# Mutating a minibinder against an HMA domain-containing protein

The target is an HMA domain-containing protein from Bacteroidota.

Target sequence: MKNIVFAVVCLFGVVTSNAQDKNKKMTFEVDGKCDMCKMRIEKAALNVDGVKYAVWDIPTHQLSLIVDEHKTNAMEIKTALVGVGHDTKELKASQEAYDNVHPCCKYRDDNTDDSEKH

Starting binder: DRIEEYVEEFEEMLEENLGIQPEEYRKWDREILLLQFDNYVKNDAEDKLSKEELRRLKRYFKKVFLGN

Predicted complex (target, then binder):
């Protein structure tokens, strides 16, 4: 009766690679506030070779993409986003890149712990 | 026509892969909608069509999505 467990383990080891998915769906959070941020985020993502679609949702801050995995990956896309001043969970934009974001899109300022209280 | 198939594929990817229905994406800002389509074309059509065919494709897309 031990052979049944062994067969389940073998089935668990059979994996077809999807490393060449030309239409890989990705979703991750990108910091931003407004329609101007939406344009910046989507444009930056779409400039990465292999990104076919990029839709950033203002209320949820979720960026949904379809990408060609032969050409790019999530980390390259996140790197492009921080390069134009928009934080992700894993990567943070340099102060210089963030400082170049339009003042009305300063998403970090909403969370200051010693801001004006009154 | 072959250009119609590219527009259909663009729509299928939005609907089936991203779950975005025509009632939503046809209301997108025109600049954003064109940018998304241009990126699809760059990745999936540009190598397969002549410059004239690419211009016809873009014109057809604008007619269908942007109301002429």
């Amino acid at each position: 009766m031990k052979n049944i467990v062994f067969a389940v383990v073998c089935l668990f080891g059979v994996v077809t690679s999807n490393a060449q998915d030309k239409n890989k769906k990705m979703t991750f959070e990108v910091d931003g506030k407004c329609d101007m941020c939406k344009m910046r985020i989507e444009k930056a993502a779409l400039n990465v070779d292999g990104v076919k679609y990029a839709v950033w949702d203002i209320p949820t801050h979720q960026l949904s993409l379809i990408v060609d995995e032969h050409k790019t990956n999530a980390m390259e896309i996140k790197t492009a986003l921080v390069g134009v001043g928009h934080d992700t969970k894993e990567l943070k934009a340099s102060q210089e890149a963030y400082d170049n974001v339009h003042p009305c899109c300063k998403y970090r300022d909403d969370n200051t712990d010693d801001s004006e209280k009154h | 026509d072959r250009i119609e198939e590219y527009v259909e594929e663009f729509e299928e990817m939005l609907e089936e892969n991203l779950g975005i229905q025509p009632e939503e994406y046809r209301k997108w800002d025109r600049e954003i909608l064109l940018l998304q389509f241009d990126n699809y074309v760059k990745n999936d059509a540009e190598d397969k069509l002549s410059k004239e065919e690419l211009r016809r494709l873009k014109r057809y897309f604008k007619k269908v999505f942007l109301g002429n």

All structures here are computed rather than measured, and each effect on binding is a prediction drawn from the modelled interface.

## Position 18 and the third helix

Does Leu18Val in the binder improve recognition of the target? No, predicted recognition worsens. Leu18, in the binder's first helix, rests against the target's strand residues Tyr53, Ser64 and Ile66. Valine is shorter and may not reach across them, although the mutant cannot be placed reliably enough to check. The starting design remains the baseline.

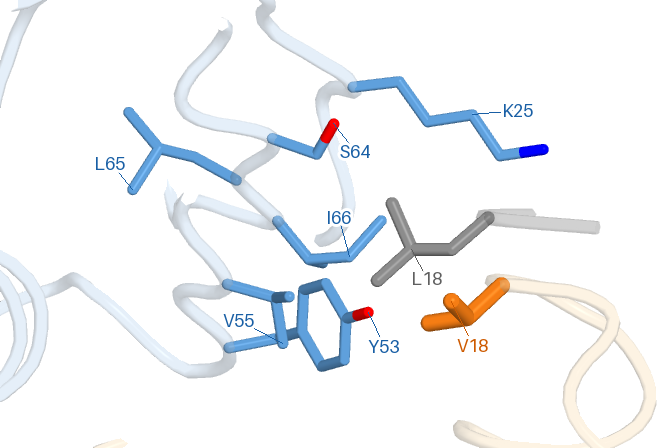
Leu18Val near target Tyr53, Ser64 and Ile66, with the old side chain in grey, the new one in orange and target residues in blue. Only one of the repeated predictions is pictured each time, with dashes for its possible hydrogen bonds; the description keeps to bonds found in a majority of the models.

Which direction does affinity move with Ile32Arg? Nowhere much, according to the prediction. Ile32, in the binder's third helix, touches target Met39. Arginine keeps that contact and forms a salt bridge with target Glu42, but also brings its positive charge up against target Lys38. Attraction and repulsion may roughly cancel, and the baseline keeps isoleucine.

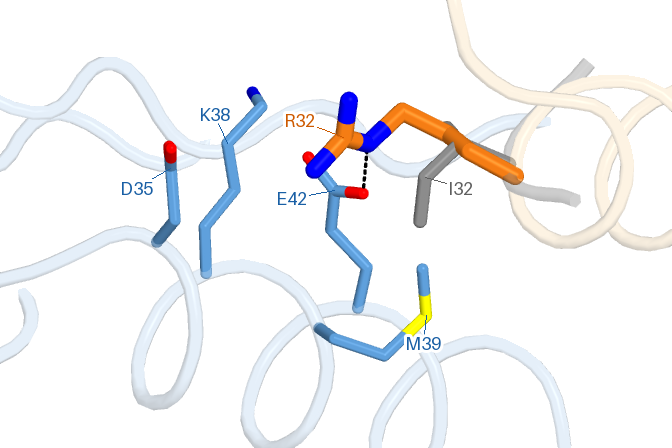
Ile32Arg beside target Lys38, Met39 and Glu42.

Is binding better after Asp44Tyr, or not? It is predicted to be far worse. Asp44, further along the third helix, lies against target Lys52 and pairs with its charge. The mutant has no dependable pose, plausibly because a bulky, neutral ring cannot replace that salt bridge. Aspartate stays.

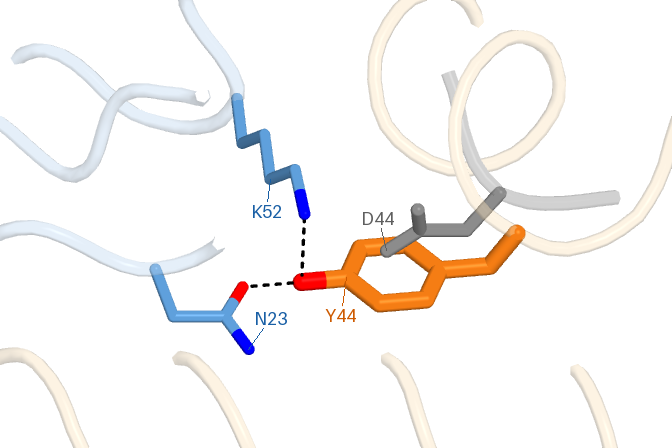
Asp44Tyr with target Asn23 and Lys52.

What does Leu18Phe do to the strength of the complex? It strengthens it, in the model. The ring keeps leucine's contacts with target Tyr53, Ser64 and Ile66 and also reaches Val55 and Leu65, suggesting that a broader nonpolar side chain covers these strands better. The pose shifts too: binder Phe10 and Leu14 leave target Tyr53, while binder Trp28 and Ile32 meet target Lys38. This mutant becomes the baseline.

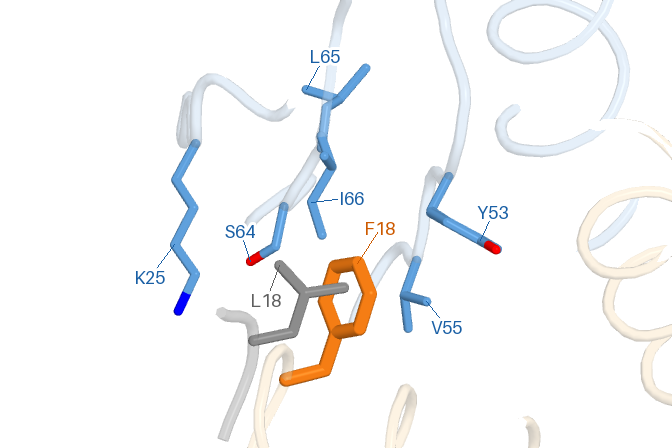
Leu18Phe among target Tyr53, Val55, Ser64, Leu65 and Ile66.

Would you expect Leu35Arg to destabilise the complex? Yes, the prediction is a large loss of stability. Leu35, on the third helix, nestles against Met39, Glu42, Lys43 and Leu46 of the target's helix. With arginine, no trustworthy pose emerges. Losing that packing and adding a charge near Lys43 may be too costly in this particular sequence, so the baseline is unchanged.

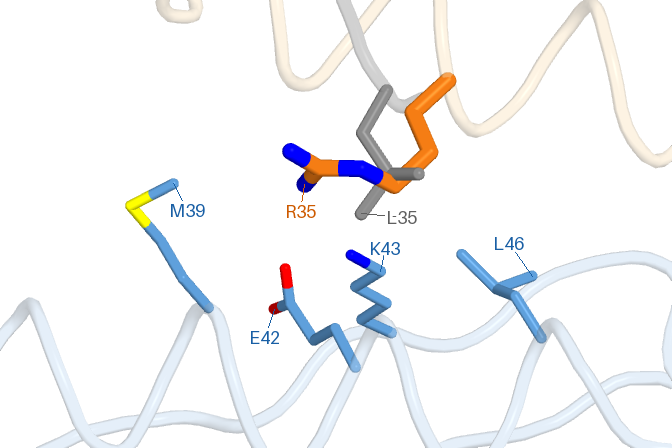
Leu35Arg facing target Met39, Glu42, Lys43 and Leu46.

Does Phe18His confer improved recognition? No, computed recognition falls sharply. The baseline's phenylalanine spans the target patch around Tyr53, Val55 and Ile66, whereas the histidine mutant cannot be positioned with confidence. Histidine is smaller and more polar, so an aromatic ring alone seems insufficient. Phe18 is retained.

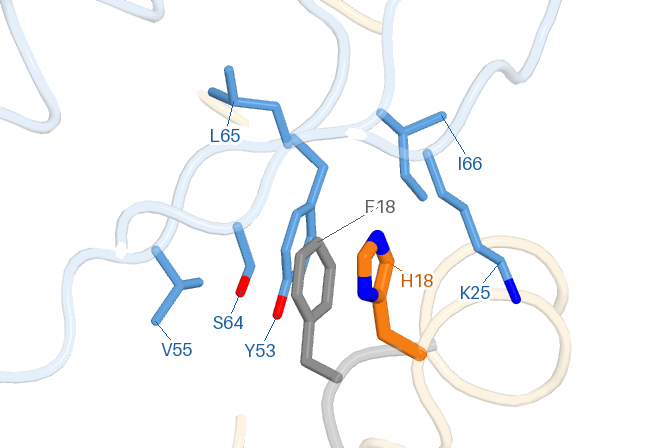
Phe18His with target Tyr53, Val55 and Ile66.

## Where the first and third helices meet the target

Which way does affinity go with Arg2Ile/Asn17Glu/Leu35Arg? Downward, in the prediction. Binder position 2 makes no lasting contact before or after. Glu17 keeps asparagine's contact with target Ile66 and adds a backbone hydrogen bond to target Lys25. Arg35 gives up leucine's contacts with target Met39 and Glu42 and hydrogen-bonds to Asn47, but sits near the like charge of Lys43. The pose shifts, no single mutation can be blamed, and the trio is dropped.

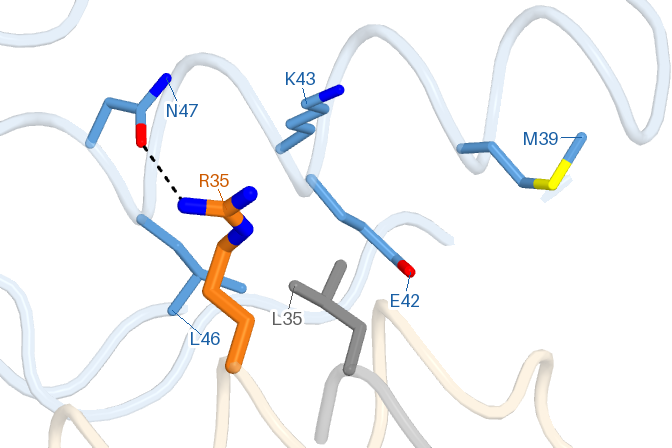
Leu35Arg alongside target Lys43, Leu46 and Asn47.

Is binding any better after Phe18Lys/Gln36Leu/Tyr40Arg? No, it is modelled as much worse, with no reliable placement. The binder loses the Phe18 ring from the target's strands, the Tyr40 ring from target Tyr53, and the Gln36 amide that hydrogen-bonds to target Glu42 and the Ala54 backbone. Replacing rings with charges probably suits this surface poorly, but the effects cannot be separated. The baseline stands.

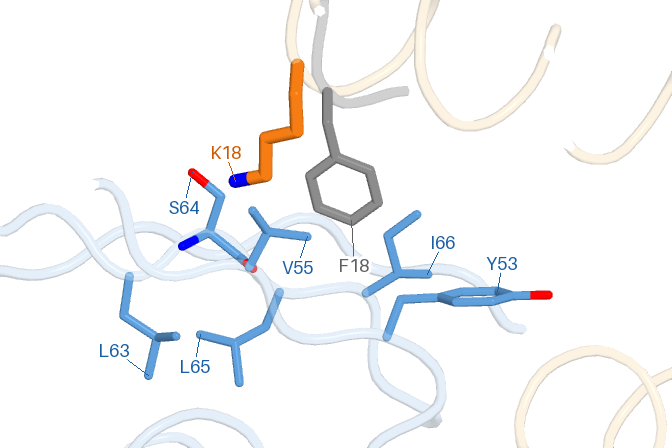
Phe18Lys, with the mutant laid onto the earlier design's pose, near target Tyr53, Val55 and Ile66.

What does Asn17Phe do to the strength of the complex? It is predicted to weaken it. Like asparagine, phenylalanine touches target Ile66 from the first helix, and a backbone hydrogen bond to target Lys25 appears. Elsewhere, binder Gln36, Asn43 and Asp44 lose hydrogen bonds, while Phe10 and Met13 gain packing and Asp44 a salt bridge. These mixed changes do not clearly explain the decline. Asn17 stays.

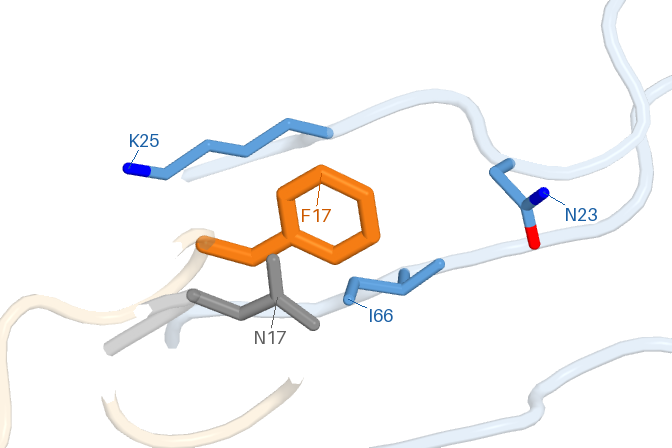
Asn17Phe next to target Asn23, Lys25 and Ile66.

Would you expect Met13Thr/Leu35Arg/Asn43Asp to destabilise the complex? No, the model favours it, and all three mutations enter the baseline. Binder Thr13 touches target Tyr53 as methionine did. Arg35 keeps only target Leu46 from leucine's packing but hydrogen-bonds to Asn47. On the same binder helix, Asp43 trades a hydrogen bond to the target's Lys52 backbone for salt bridges with Lys22, Lys52 and Lys71, despite the nearby negative charge of Asp68.

The pose shifts as well, returning binder Phe10 and Leu14 to target Tyr53. Since Leu35Arg alone does badly, the acid among the lysines is a tempting explanation, but no mutant isolates it.

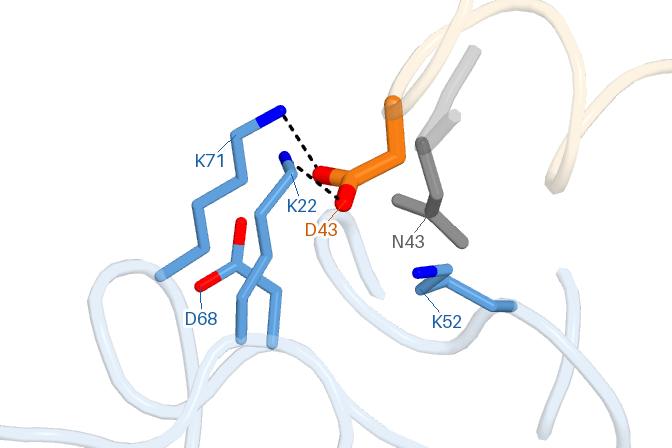
Asn43Asp, with the old binder laid onto the new pose, among target Lys22, Lys52, Asp68 and Lys71.

## Along the first helix

Does Arg2Ile improve recognition on its own? No, recognition is predicted to worsen. Neither side chain holds a steady contact with the target, and the only contact lost is a distant one, between binder Asp43 and target Asp68. The contacts leave this result unexplained, and Arg2 is kept.

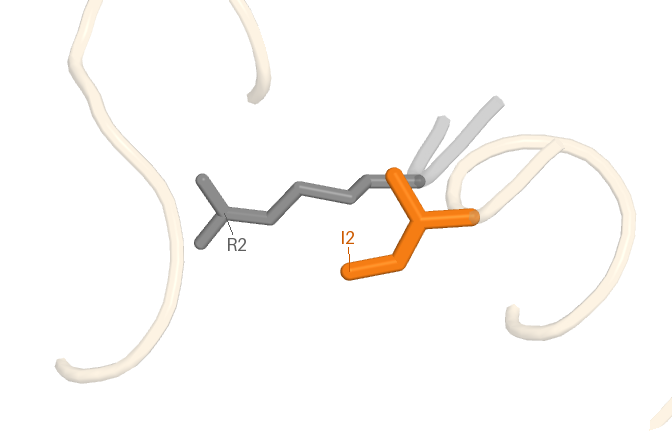
Arg2Ile, with no target residue close enough to draw.

Which direction does affinity take with Phe10His/Asn17Gln/Phe18Tyr? Steeply downward, by the model's estimate. In the baseline, Phe10 touches target Tyr53, Asn17 touches target Ile66, and Phe18 reaches both. The mutant's placement is too uncertain to read. Both ring substitutions add polarity where nonpolar packing seems useful, though any of the three mutations could contribute. None is kept.

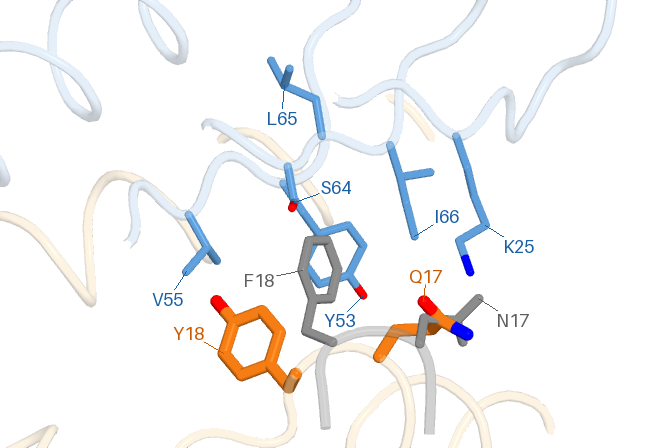
Phe18Tyr and Asn17Gln, with the mutant laid onto the earlier design's pose, near target Lys25, Tyr53 and Ile66.

Is binding better after Phe18Gln, or not? Predicted binding is far worse, and the binder finds no convincing position. A flexible, polar amide is probably a poor substitute for the ring lying across target Tyr53, Val55 and Ile66. This agrees with the histidine result, and phenylalanine remains.

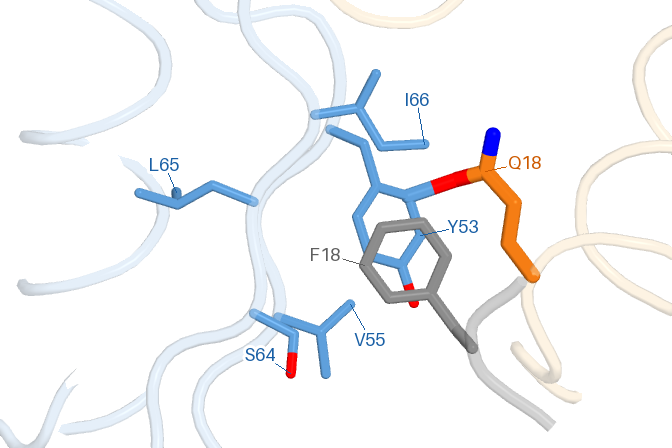
Phe18Gln beside target Tyr53, Val55 and Ile66.

## The middle of the third helix and the periphery

What does Gln36Met do to the strength of the complex? It strengthens the modelled complex. In the current baseline, Gln36 touches target Leu46 and hydrogen-bonds to the Ala54 backbone. Methionine gives up that bond but packs against both Leu46 and Tyr53. Its flexible, nonpolar chain appears to suit the junction of the target's helix and strand, and Met36 joins the baseline.

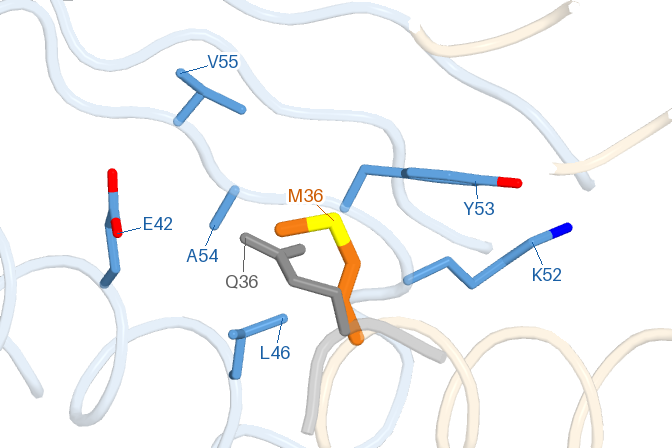
Gln36Met with target Leu46, Tyr53 and Ala54.

Would you expect Tyr6Phe to destabilise the complex? No, predicted stability stays about the same. The mutation removes a hydroxyl from the binder's first helix, at a position where neither ring consistently reaches the target. The baseline keeps tyrosine.

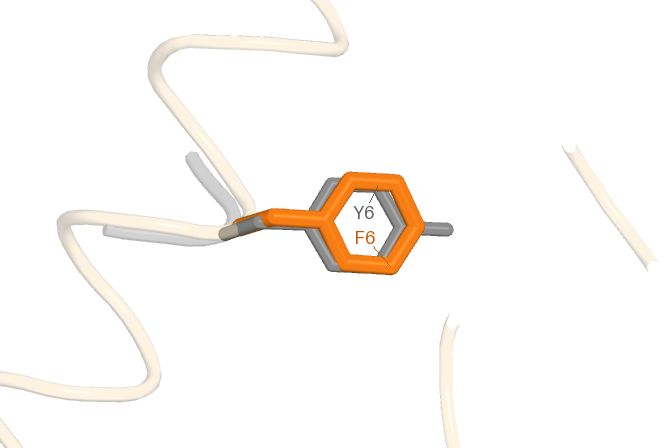
Tyr6Phe, with no target residue near enough to show.

Does Lys48Tyr confer better recognition? No, computed recognition is essentially unaffected. Position 48 lies in a binder loop after the third helix, and neither lysine nor tyrosine settles against the target, which may be why exchanging a charge for a ring matters little. Lysine stays.

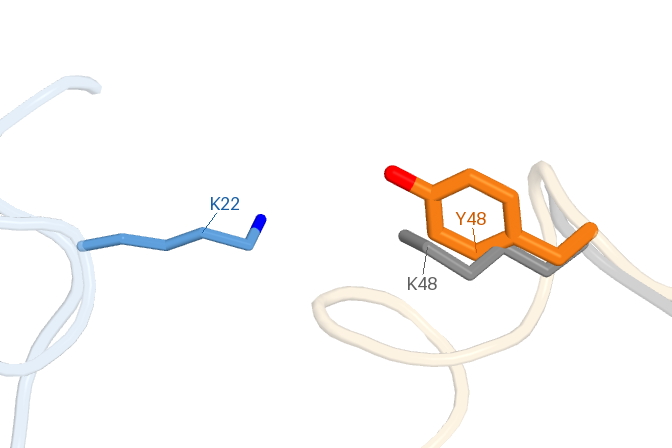
Lys48Tyr with target Lys22.

## Across the target's strands

Which way does affinity move with Phe18Gly/Gln21Phe/Arg35Leu? Far downward, in the prediction. Binder Gly18 only grazes target Tyr53, and loop position 21 has no stable contact either way. Leu35 keeps arginine's packing against target Lys43 and Leu46 but loses the hydrogen bond to Asn47. Binder Phe10 and Thr13 also leave target Tyr53, and binder Ile20 leaves target Val55. The missing ring is a likely contributor, though it is not isolated here. The baseline holds.

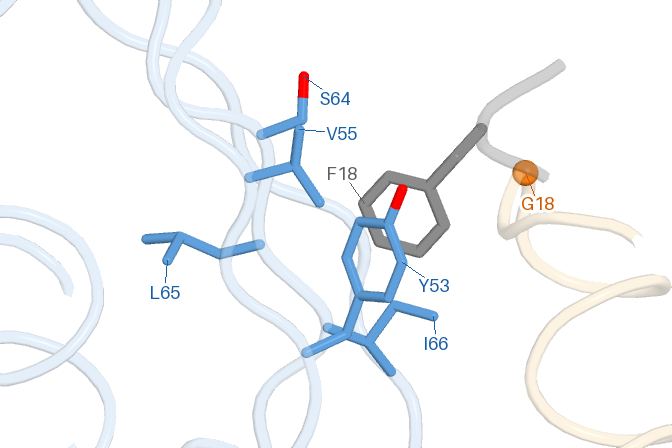
Phe18Gly opposite target Tyr53, Val55 and Ile66.

Is binding better after Asn17Glu alone? Not better; it is predicted to be about the same. Glutamate preserves asparagine's contact with target Ile66 and adds a salt bridge to target Lys25. The new pairing may only repay the cost of drawing both charges away from water. The mutation is not carried forward.

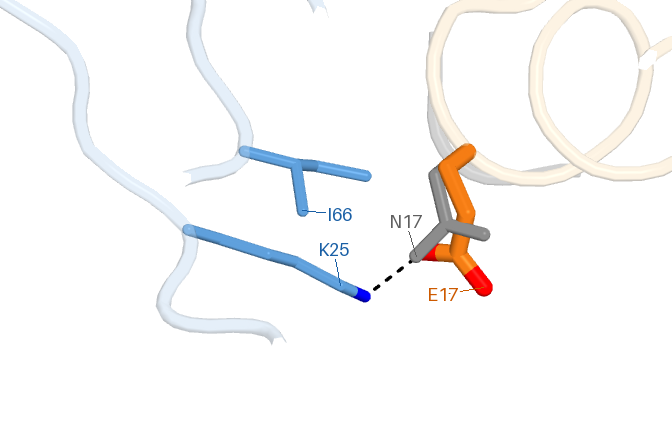
Asn17Glu near target Lys25 and Ile66.

What does Phe10Gly do to the strength of the complex? It greatly weakens it, the model predicts. Phe10 leans on target Tyr53, whereas glycine makes no steady contact. Binder Tyr40 also loses Tyr53, and new contacts at binder Ile32 and Asp44 do not compensate. The ring may support the surrounding packing, and glycine may also loosen the first helix. Phe10 stays.

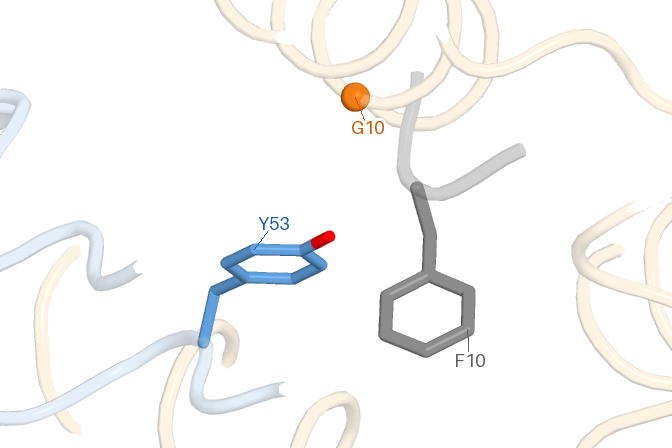
Phe10Gly beside target Tyr53.

## The interface as a whole

The best design carries Met13Thr/Leu18Phe/Leu35Arg/Gln36Met/Asn43Asp. It is predicted to bind far better than the starting binder, and its interface is modelled with confidence.

Final binder: DRIEEYVEEFEETLEENFGIQPEEYRKWDREILLRMFDNYVKDDAEDKLSKEELRRLKRYFKKVFLGN

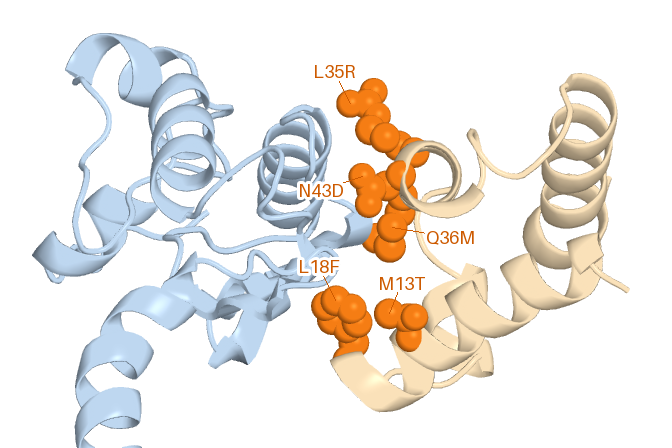
The whole final complex, with the target in pale blue, the binder in pale orange and side chains that differ from the start as orange spheres.

The predictions favour nonpolar cover for the target's strands, centred on Tyr53. Phenylalanine is the best residue tried at binder position 18, where it reaches target Tyr53, Val55, Ser64, Leu65 and Ile66. Binder Phe10, Thr13, Leu14 and Tyr40 gather around the same tyrosine, and methionine at 36 links it to target Leu46, outperforming a hydrogen-bonding glutamine.

Around that core, the favoured design offers complementary polar groups. Binder Asp43 pairs with target Lys52 and Lys71, and binder Asp44 also pairs with Lys52. Arginine at binder position 35 reaches target Asn47, but it depends on context: it does badly alone and is adopted only together with Thr13 and Asp43.

The predictions argue against small or polar residues at binder position 18, glycine at 10, phenylalanine at 17 and tyrosine in place of the acid at 44. They also favour keeping Arg2 over isoleucine, although it has no steady contact. Extra salt bridges from positions 17 and 32 bring no clear benefit, while the single mutations that do improve predicted binding both extend nonpolar packing on the target's strands.